Biochemist: The target is a TusA-family sulfurtransferase from Actinomycetes, possibly one domain of a longer protein. Target sequence: MADVVIDCLGEFCPMPVIKLNKAVEKAAPGTTIEILSDDEGSKVDIPVWCRMRGQELVSQEARDGGWAFVVKVA

Biochemist: The binder is an antibody Fv, numbered sequentially along each chain. Starting heavy and light chains: VH: EVQLVESGGGLVQPGGSLRLSCAASGFTLTNDLMSWVRQAPGKGLEWVASIYPPRQTSDYADSVKGRFTISADTSKNTAYLQMNSLRAEDTAVYYCARLDLFDEALDLWGQGTLVTVSS VL: DIQMTQSPSSLSASVGDRVTITCRASQDIDDFLAWYQQKPGKAPKLLIYSADKLQSGVPSRFSGSGSGTDFTLTISSLQPEDFATYYCQQYYSYRLTFGQGTKVEIK

Predicted structure:
């Protein structure tokens, strides 16, 4: 469904945000990026990062012992 | 001026303790990973510990886990490394460094503080 | 942990030589790779981040390349002030790791 998938299961913050940031820098506007994280901090850090960087957080859903965040590149 | 200044190094006997401080100025400890990196005399760089101050999440090199504790006090804009049960092999210059989460690797380093563990 | 292996461990070269240092990661680290210069008695200084991006204030004779597992630092024309030890370092993982270092001596 998402155009890009980043698997950050087993990684602690801030690593999911670092990898999300690099993927967004490489992507064209409108690209959807799904990032998978099982770190509790990501539930705060990813939405905060999206607000700071002007990116759209499309969804956040529980999955596979963690969460899937979908970000649409602005 | 953006800088990091380490302090707290010195001579200590094996089994002793020291607490290192890393004071930040010109920026706040809010969006950066703070790391301690050490260098034994004549040796290369070895990562010791990191902390992400907003979450207070930390990790350690296996060689120091259980003996060292990294912490951060954002109200004092300072990171710390509590070193317990010190061994001769912990003798090194200890640097603190900032990893910029968005653009740069360890882009800011302190001057280092020497820890000597010797009888 | 992600092991970083540098080659060579040391080299001697003349002023003006092209110098190449390599770094290999034990797993794919994308472009999360930095290069540092350290002179005796000084803290390390960041040269290259994101594998190929030059840090502000670093002379253009320094360049980086690579992605995945194999990375290279190049000094296009070695200068006397480039006598130093160089380290690669991955930041793909929270558990940062460095290469063992490469000592560059001016002949």
């Amino acid at each position: 469904m998402a155009d890009v998938v980043i698997d950050c299961l087993g990684e602690f913050c801030p690593m999911p945000v670092i990898k999300l940031n690099k993927a967004v820098e490489k992507a064209a506007p409108g690209t959807t990026i799904e990032i998978l994280s099982d770190d509790e901090g990501s539930k705060v850090d990813i939405p905060v990062w999206c607000r700071m960087r002007g990116q759209e957080l499309v969804s956040q859903e529980a999955r596979d012992g963690g969460w899937a965040f979908v970000v649409k590149v602005a | 001026e953006v800088q990091l200044v380490e302090s707290g190094g010195g001579l200590v006997q094996p089994g002793g303790s020291l607490r290192l401080s890393c004071a930040a100025s010109g920026f706040t400890l809010t969006n950066d990973l703070m790391s301690w990196v050490r260098q034994a005399p004549g040796k290369g760089l070895e990562w010791v510990a990191s902390i992400y101050p907003p979450r207070q999440t930390s990790d350690y090199a296996d060689s120091v886990k259980g003996r060292f504790t990294i912490s951060a006090d954002t109200s004092k804009n300072t990171a710390y490394l509590q070193m317990n049960s010190l061994r001769a092999e912990d003798t090194a210059v200890y640097y603190c460094a900032r990893l910029d989460l968005f653009d740069e690797a360890l882009d800011l380093w302190g001057q280092g503080t020497l820890v000597t563990v010797s009888s | 942990d992600i092991q970083m292996t540098q080659s060579p461990s040391s080299l001697s070269a003349s002023v003006g030589d092209r110098v190449t240092i390599t770094c290999r990661a034990s797993q794919d680290i994308d472009d999360f790779l930095a290069w540092y210069q350290q002179k005796p008695g000084k803290a390390p200084k960041l040269l290259i981040y994101s594998a190929d991006k030059l840090q502000s204030g670093v002379p253009s004779r320094f360049s980086g390349s690579g992605s995945g597992t194999d990375f290279t630092l190049t000094i296009s024309s070695l200068q006397p002030e480039d006598f130093a030890t160089y380290y690669c370092q991955q930041y793909y993982s929270y558990r940062l790791t460095f290469g063992q270092g490469t000592k560059v001596e001016i002949k």

Biochemist: How does it sit?

Structural biologist: In the model, heavy-chain Leu33, Tyr52 and Leu101 gather around the target's Pro14, while Arg55 pairs with its Asp45 and Phe102 lies against its Arg53. Light-chain Asp30, Asp31, Phe32 and Ser50 face a lysine-rich helix (Lys19, Lys22, Lys26). Light-chain Tyr92 also meets Lys19, and Tyr94 rests on Met15. Nothing here is measured at the bench: the structures are predicted, and each effect is called from how the prediction model rates the interface.

Biochemist: Take light-chain Y94Q, in CDR-L3. Is the binder improved by it?

Structural biologist: It appears so, and by a large predicted margin; this variant becomes the template. Tyr94 touches only Met15. Gln94 reaches the loop before it, hydrogen-bonding to the backbone of Gly10 and Phe12 and touching Phe12's side chain. Probably a polar amide suits that exposed backbone better than a phenol ring does.

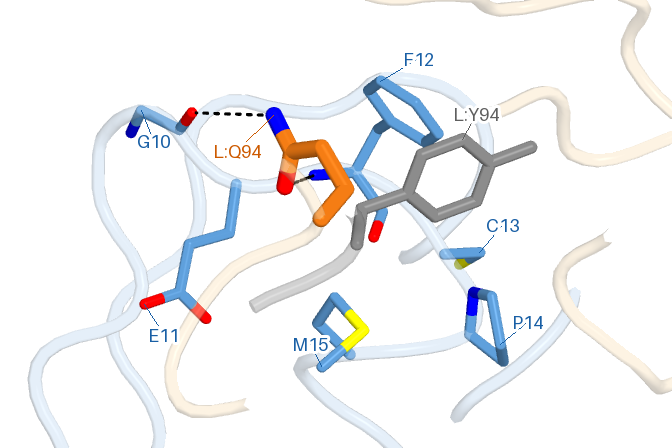
Light-chain Y94Q near target Gly10, Phe12 and Met15; old side chain gray, new one orange, target residues blue. Dashes in these pictures mark polar contacts in a single prediction; the discussion ignores those that don't recur across predictions.

Biochemist: Next, three mutations together: heavy-chain R55Q in CDR-H2, light-chain D31Q in CDR-L1 and light-chain Q94R. Is this a gain-of-binding variant?

Structural biologist: No, it is predicted to lose binding, so the template stays. Gln55 keeps Gly41 but drops Val44. Gln31 still hydrogen-bonds to Lys22, but Asp31's salt bridges with Lys22 and Lys26 are gone, a likely cost beside so many lysines. Arg94 swaps the Gly10 and Phe12 backbone bonds for one to Cys13. The three can't be separated.

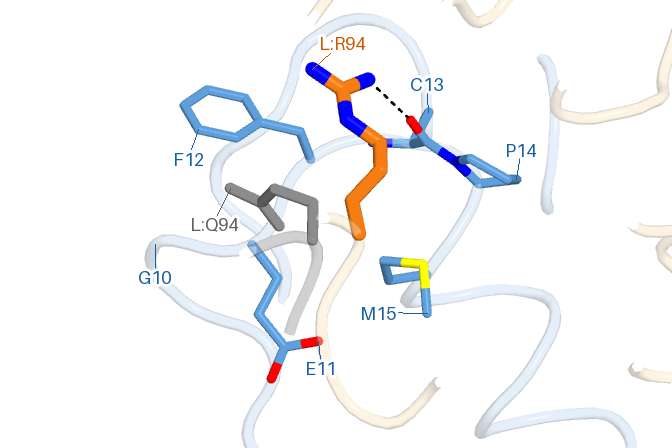
Light-chain Q94R near target Gly10, Phe12, Cys13 and Met15.

Biochemist: With heavy-chain D100I in CDR-H3 and light-chain Y92R in CDR-L3, does the binder hold the target more or less avidly?

Structural biologist: Far less avidly, by prediction, and the template stands. Asp100 has only a marginal contact with Ile18, and Ile100 has none that lasts. Arg92 keeps Tyr92's backbone hydrogen bond to Lys19 and gains a salt bridge with Glu11, but it also brings positive charge close to Lys19. That repulsion may contribute, though the two mutations are not tested apart.

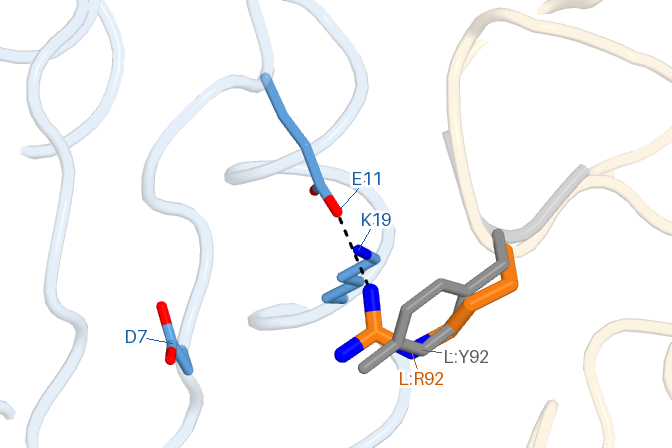
Light-chain Y92R near target Glu11 and Lys19.

Biochemist: Heavy-chain F102E, in CDR-H3, sits by the target's Arg53. Does it improve the binder?

Structural biologist: It appears not; predicted binding hardly changes, and the template is kept. Phe102 grazes Arg53, whereas Glu102 forms a salt bridge with it. Perhaps that new attraction is offset by the cost of stripping water from both charges.

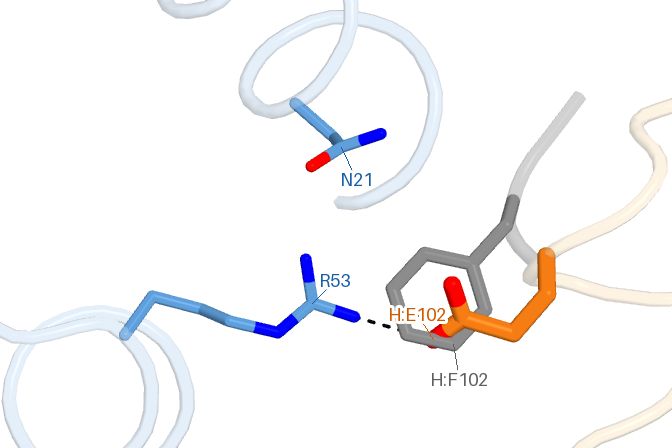
Heavy-chain F102E near target Arg53.

Biochemist: Should heavy-chain L99K, also in CDR-H3, be considered gain-of-binding?

Structural biologist: No, it is predicted to lose binding, and the template remains. Leu99 and Lys99 both make only slight contact with Ile18. Around them, Tyr52 loses Phe12 and its hydrogen bond to Asp45, while Arg55 moves from Val44 to Cys13. A charged lysine is probably a poorer neighbor for greasy Ile18 than leucine is.

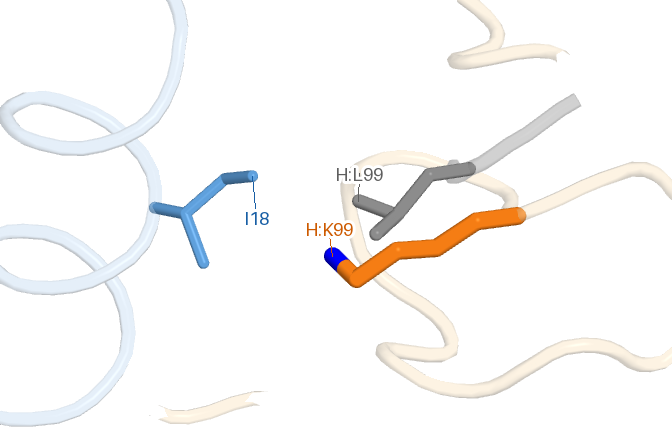
Heavy-chain L99K near target Ile18.

Biochemist: After heavy-chain T57Y, in CDR-H2, is binding more or less avid?

Structural biologist: Less avid, the model predicts, so the template is unchanged. That is striking, because Tyr57 keeps Thr57's contact with Phe12 and adds hydrogen bonds to Asp39 and the backbone of Gly41. Meanwhile Tyr52 loses its bond to Asp45, and light-chain Gln94 loses the one to Phe12's backbone. The bulkier side chain may be disturbing its neighbors.

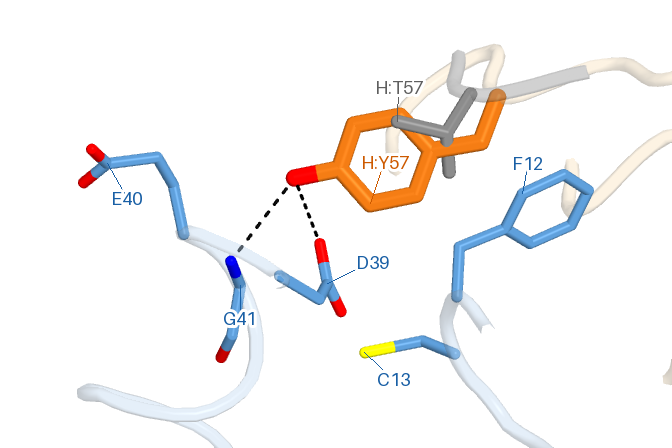
Heavy-chain T57Y near target Phe12, Asp39 and Gly41.

Biochemist: Now heavy-chain D59W in CDR-H2, with light-chain Y92E and Q94T in CDR-L3. Is the binder improved?

Structural biologist: It appears not; predicted binding is far worse, and the template holds. Trp59 makes only glancing contacts where Asp59 rests on Phe12. Glu92 gains a salt bridge with Lys19 but loses the backbone bond there and sits near Glu11, a like charge. Thr94 touches Met15 and no longer bonds to Gly10 or Phe12, perhaps because it is shorter than glutamine. No single mutation can be blamed.

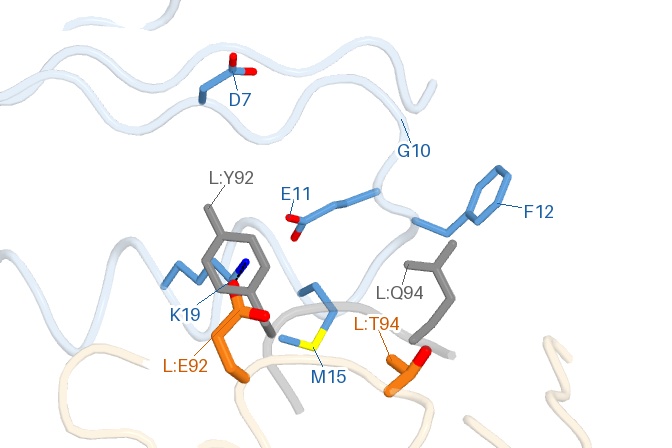
Light-chain Y92E and Q94T near target Gly10, Glu11, Phe12, Met15 and Lys19.

Biochemist: Consider heavy-chain R55W in CDR-H2 with light-chain F32Y in CDR-L1. Gain-of-binding?

Structural biologist: Yes, a plain predicted gain, and this variant is the new template. Arg55 lies on Gly41 and Val44. Trp55 covers both, extends to Asp45 and hydrogen-bonds to it, taking over from Tyr52, which lets that bond go. Tyr32 keeps Phe32's contacts with Lys19 and Lys22. Tryptophan's broad ring with a polar edge plausibly fits this mixed patch, but the pair was only tried together.

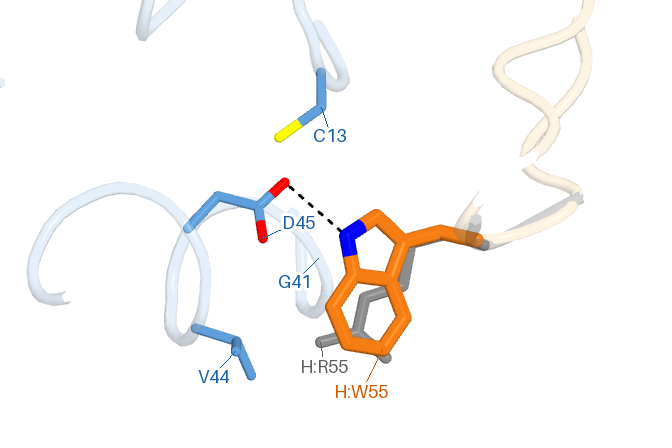
Heavy-chain R55W near target Gly41, Val44 and Asp45.

Biochemist: On that template, three heavy-chain mutations: P54K in CDR-H2, and L101D and E104D in CDR-H3. More avid or less?

Structural biologist: More avid, the prediction says, by a plain step, and the template moves to this variant. Pro54 has no steady contact, while Lys54 forms a salt bridge with Asp45, a sensible match of charges. Asp101 largely gives up Leu101's contacts with Val17 and Ile18. Asp104 loses Glu104's salt bridge with Lys22, but neighboring Asp103 picks one up. How much each mutation matters is unknown.

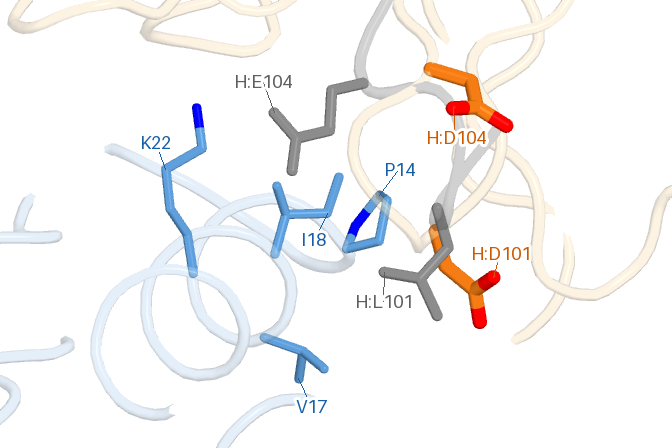
Heavy-chain L101D and E104D near target Val17, Ile18 and Lys22.

Biochemist: Is that template improved by light-chain Y92E plus Q94P, both in CDR-L3?

Structural biologist: It appears not; the predicted loss is large, and the template stays. Glu92 keeps the backbone bond to Lys19 and adds a salt bridge, yet again lies close to Glu11. Pro94 touches Phe12 and Met15, but its side chain cannot hydrogen-bond, so Gln94's links to Gly10 and Phe12 disappear. That is a likely part of the loss, though not a proven one.

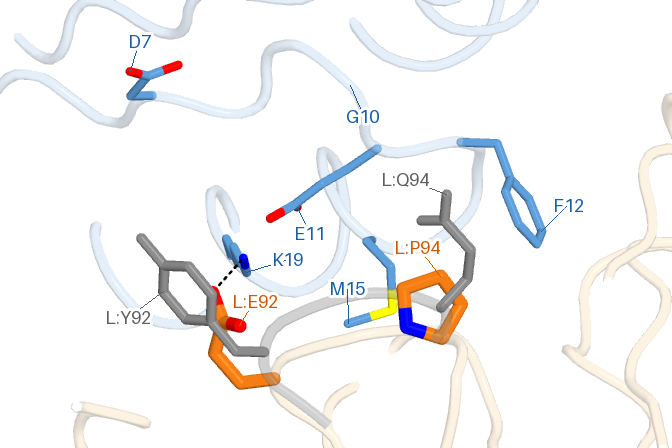
Light-chain Y92E and Q94P near target Gly10, Glu11, Phe12, Met15 and Lys19.

Biochemist: Heavy-chain F102Y keeps an aromatic ring beside Arg53. Is it gain-of-binding?

Structural biologist: No, predicted binding is neutral, and the template is retained. Tyr102 touches Arg53 more lightly than Phe102 does. This contact probably contributes little, as F102E also suggests.

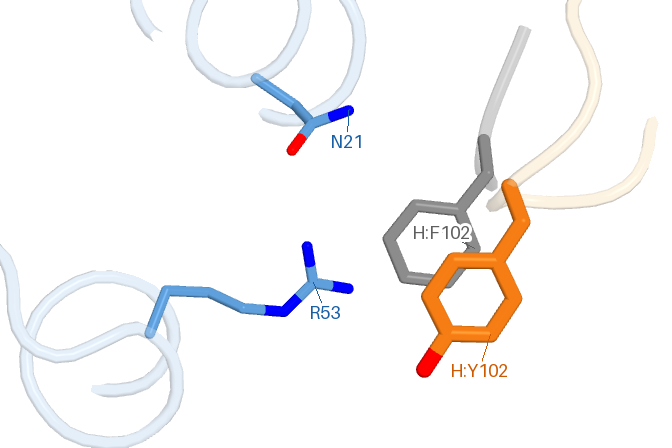
Heavy-chain F102Y near target Arg53.

Biochemist: And F102Y again, now with heavy-chain D103I and light-chain Y91D in CDR-L3? More or less avid?

Structural biologist: Apparently neither; the model sees about the same binding, and the template is kept. Tyr102 loses Arg53, and Ile103 cannot make Asp103's salt bridge with Lys22. Asp91 has the same faint contact with Met15 as Tyr91. Heavy-chain Asp101 and Asp104 now touch Ile18, and Asp104 also meets Lys22, which may compensate.

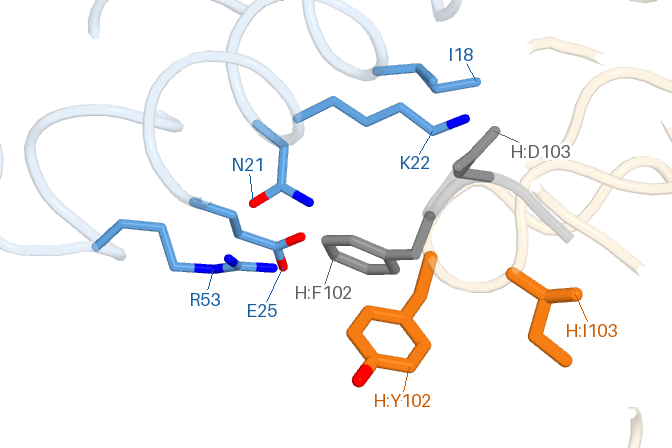
Heavy-chain F102Y and D103I near target Ile18, Lys22 and Arg53.

Biochemist: Does the pair W55V and S58W, both in heavy-chain CDR-H2, improve the binder?

Structural biologist: It appears not; binding is predicted to worsen, and the template stands. Val55 still reaches Cys13, Gly41 and Val44 but loses Asp45, being small and nonpolar. Tyr52 recovers that hydrogen bond, yet Leu33, Tyr52 and Thr57 all come away from Phe12. Trp58 touches Phe12 no more than Ser58 does. Which mutation causes the shift is unclear.

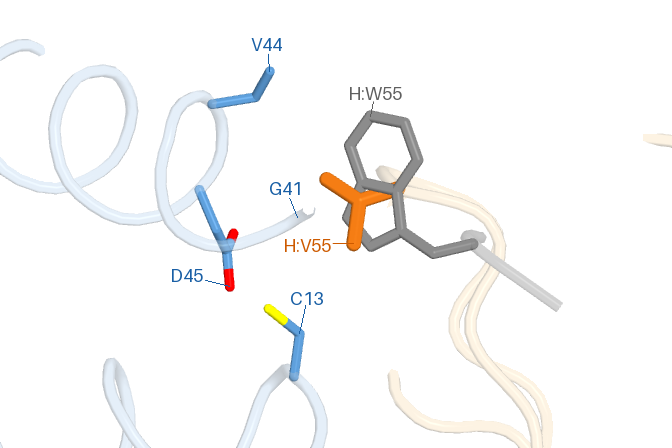
Heavy-chain W55V near target Cys13, Gly41, Val44 and Asp45.

Biochemist: Try heavy-chain L33P in CDR-H1 and S50D in CDR-H2, with light-chain Y92S in CDR-L3. Gain-of-binding?

Structural biologist: No, a large predicted loss, and the template is unchanged. The model cannot settle on how this variant sits, so there are no new contacts to read. In the template, Leu33 covers Phe12 and Pro14, Ser50 only brushes Phe12, and Tyr92 lies on Lys19. Losing the larger nonpolar and aromatic surfaces may matter, but the three are not separated.

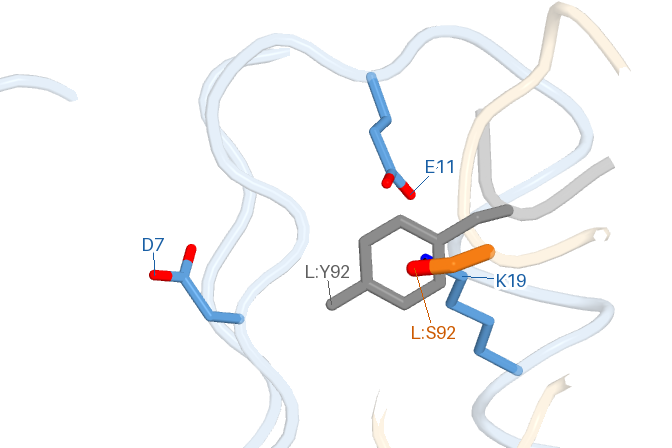
Light-chain Y92S near target Glu11 and Lys19.

Biochemist: Last, heavy-chain S50Y in CDR-H2, with light-chain Y32V in CDR-L1 and Y92W in CDR-L3. More or less avid?

Structural biologist: Far less avid, by prediction, so the template remains. Trp92 keeps both of Tyr92's contacts with Lys19, and Tyr50 brushes Phe12 as Ser50 does. Val32 keeps Lys22 but loses Lys19, as a smaller side chain might. Leu33, Tyr52 and Thr57 also leave Phe12. The contacts don't show which mutation is responsible.

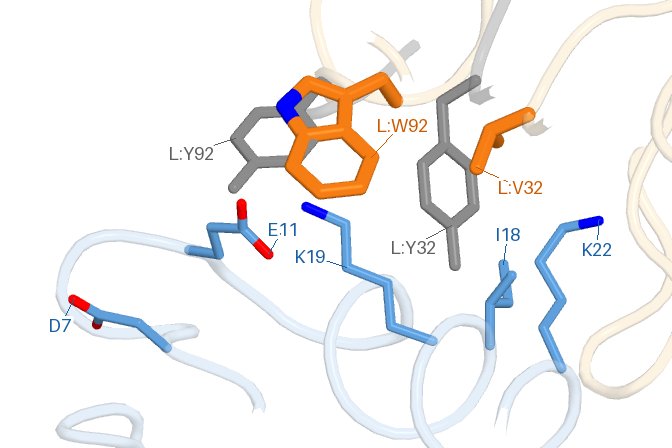
Light-chain Y32V and Y92W near target Lys19 and Lys22.

Biochemist: So which design finishes best?

Structural biologist: The variant with P54K, L101D and E104D, built on Y94Q and then R55W with F32Y. It is predicted to bind far better than the starting design. Final heavy and light chains: VH: EVQLVESGGGLVQPGGSLRLSCAASGFTLTNDLMSWVRQAPGKGLEWVASIYPKWQTSDYADSVKGRFTISADTSKNTAYLQMNSLRAEDTAVYYCARLDDFDDALDLWGQGTLVTVSS VL: DIQMTQSPSSLSASVGDRVTITCRASQDIDDYLAWYQQKPGKAPKLLIYSADKLQSGVPSRFSGSGSGTDFTLTISSLQPEDFATYYCQQYYSQRLTFGQGTKVEIK

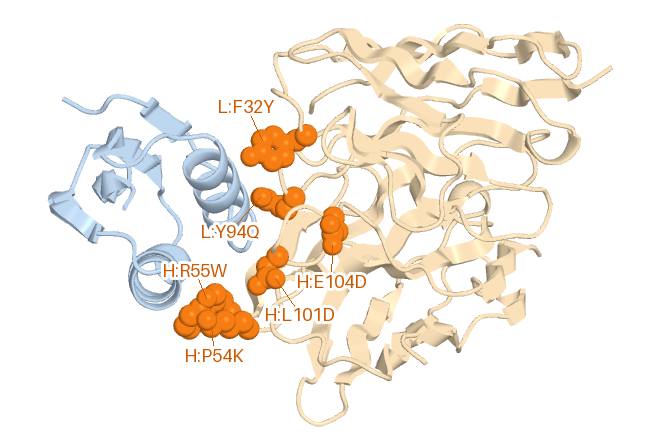
The whole final complex, target pale blue and binder pale orange, with side chains that differ from the start as orange spheres.

Biochemist: What does this target want from a binder?

Structural biologist: The predictions favor a polar side chain at light-chain 94 that reaches the backbone of Gly10 and Phe12. Glutamine over tyrosine is the clearest lesson, since it was tested alone; arginine, threonine and proline appear only in losing combinations.

At light-chain 92, keep tyrosine against Lys19. Arginine, glutamate, serine and tryptophan all accompany large losses, though never alone. Facing the lysines, the best design has acidic Asp31 and aromatic Tyr32; glutamine and valine there appear only in losing combinations.

On the heavy chain, tryptophan at 55 and lysine at 54 suit the patch around Asp45, though both arrived with other mutations. Leu33 and Tyr52 cover Phe12 and Pro14. Keep 57 small and 99 nonpolar: T57Y and L99K each lose on their own.

Position 102 is tolerant, with phenylalanine, tyrosine and glutamate predicted about equal. So avoid judging a mutation by its new contacts alone: F102E gains a salt bridge and nothing more, and T57Y gains hydrogen bonds yet is predicted to bind worse.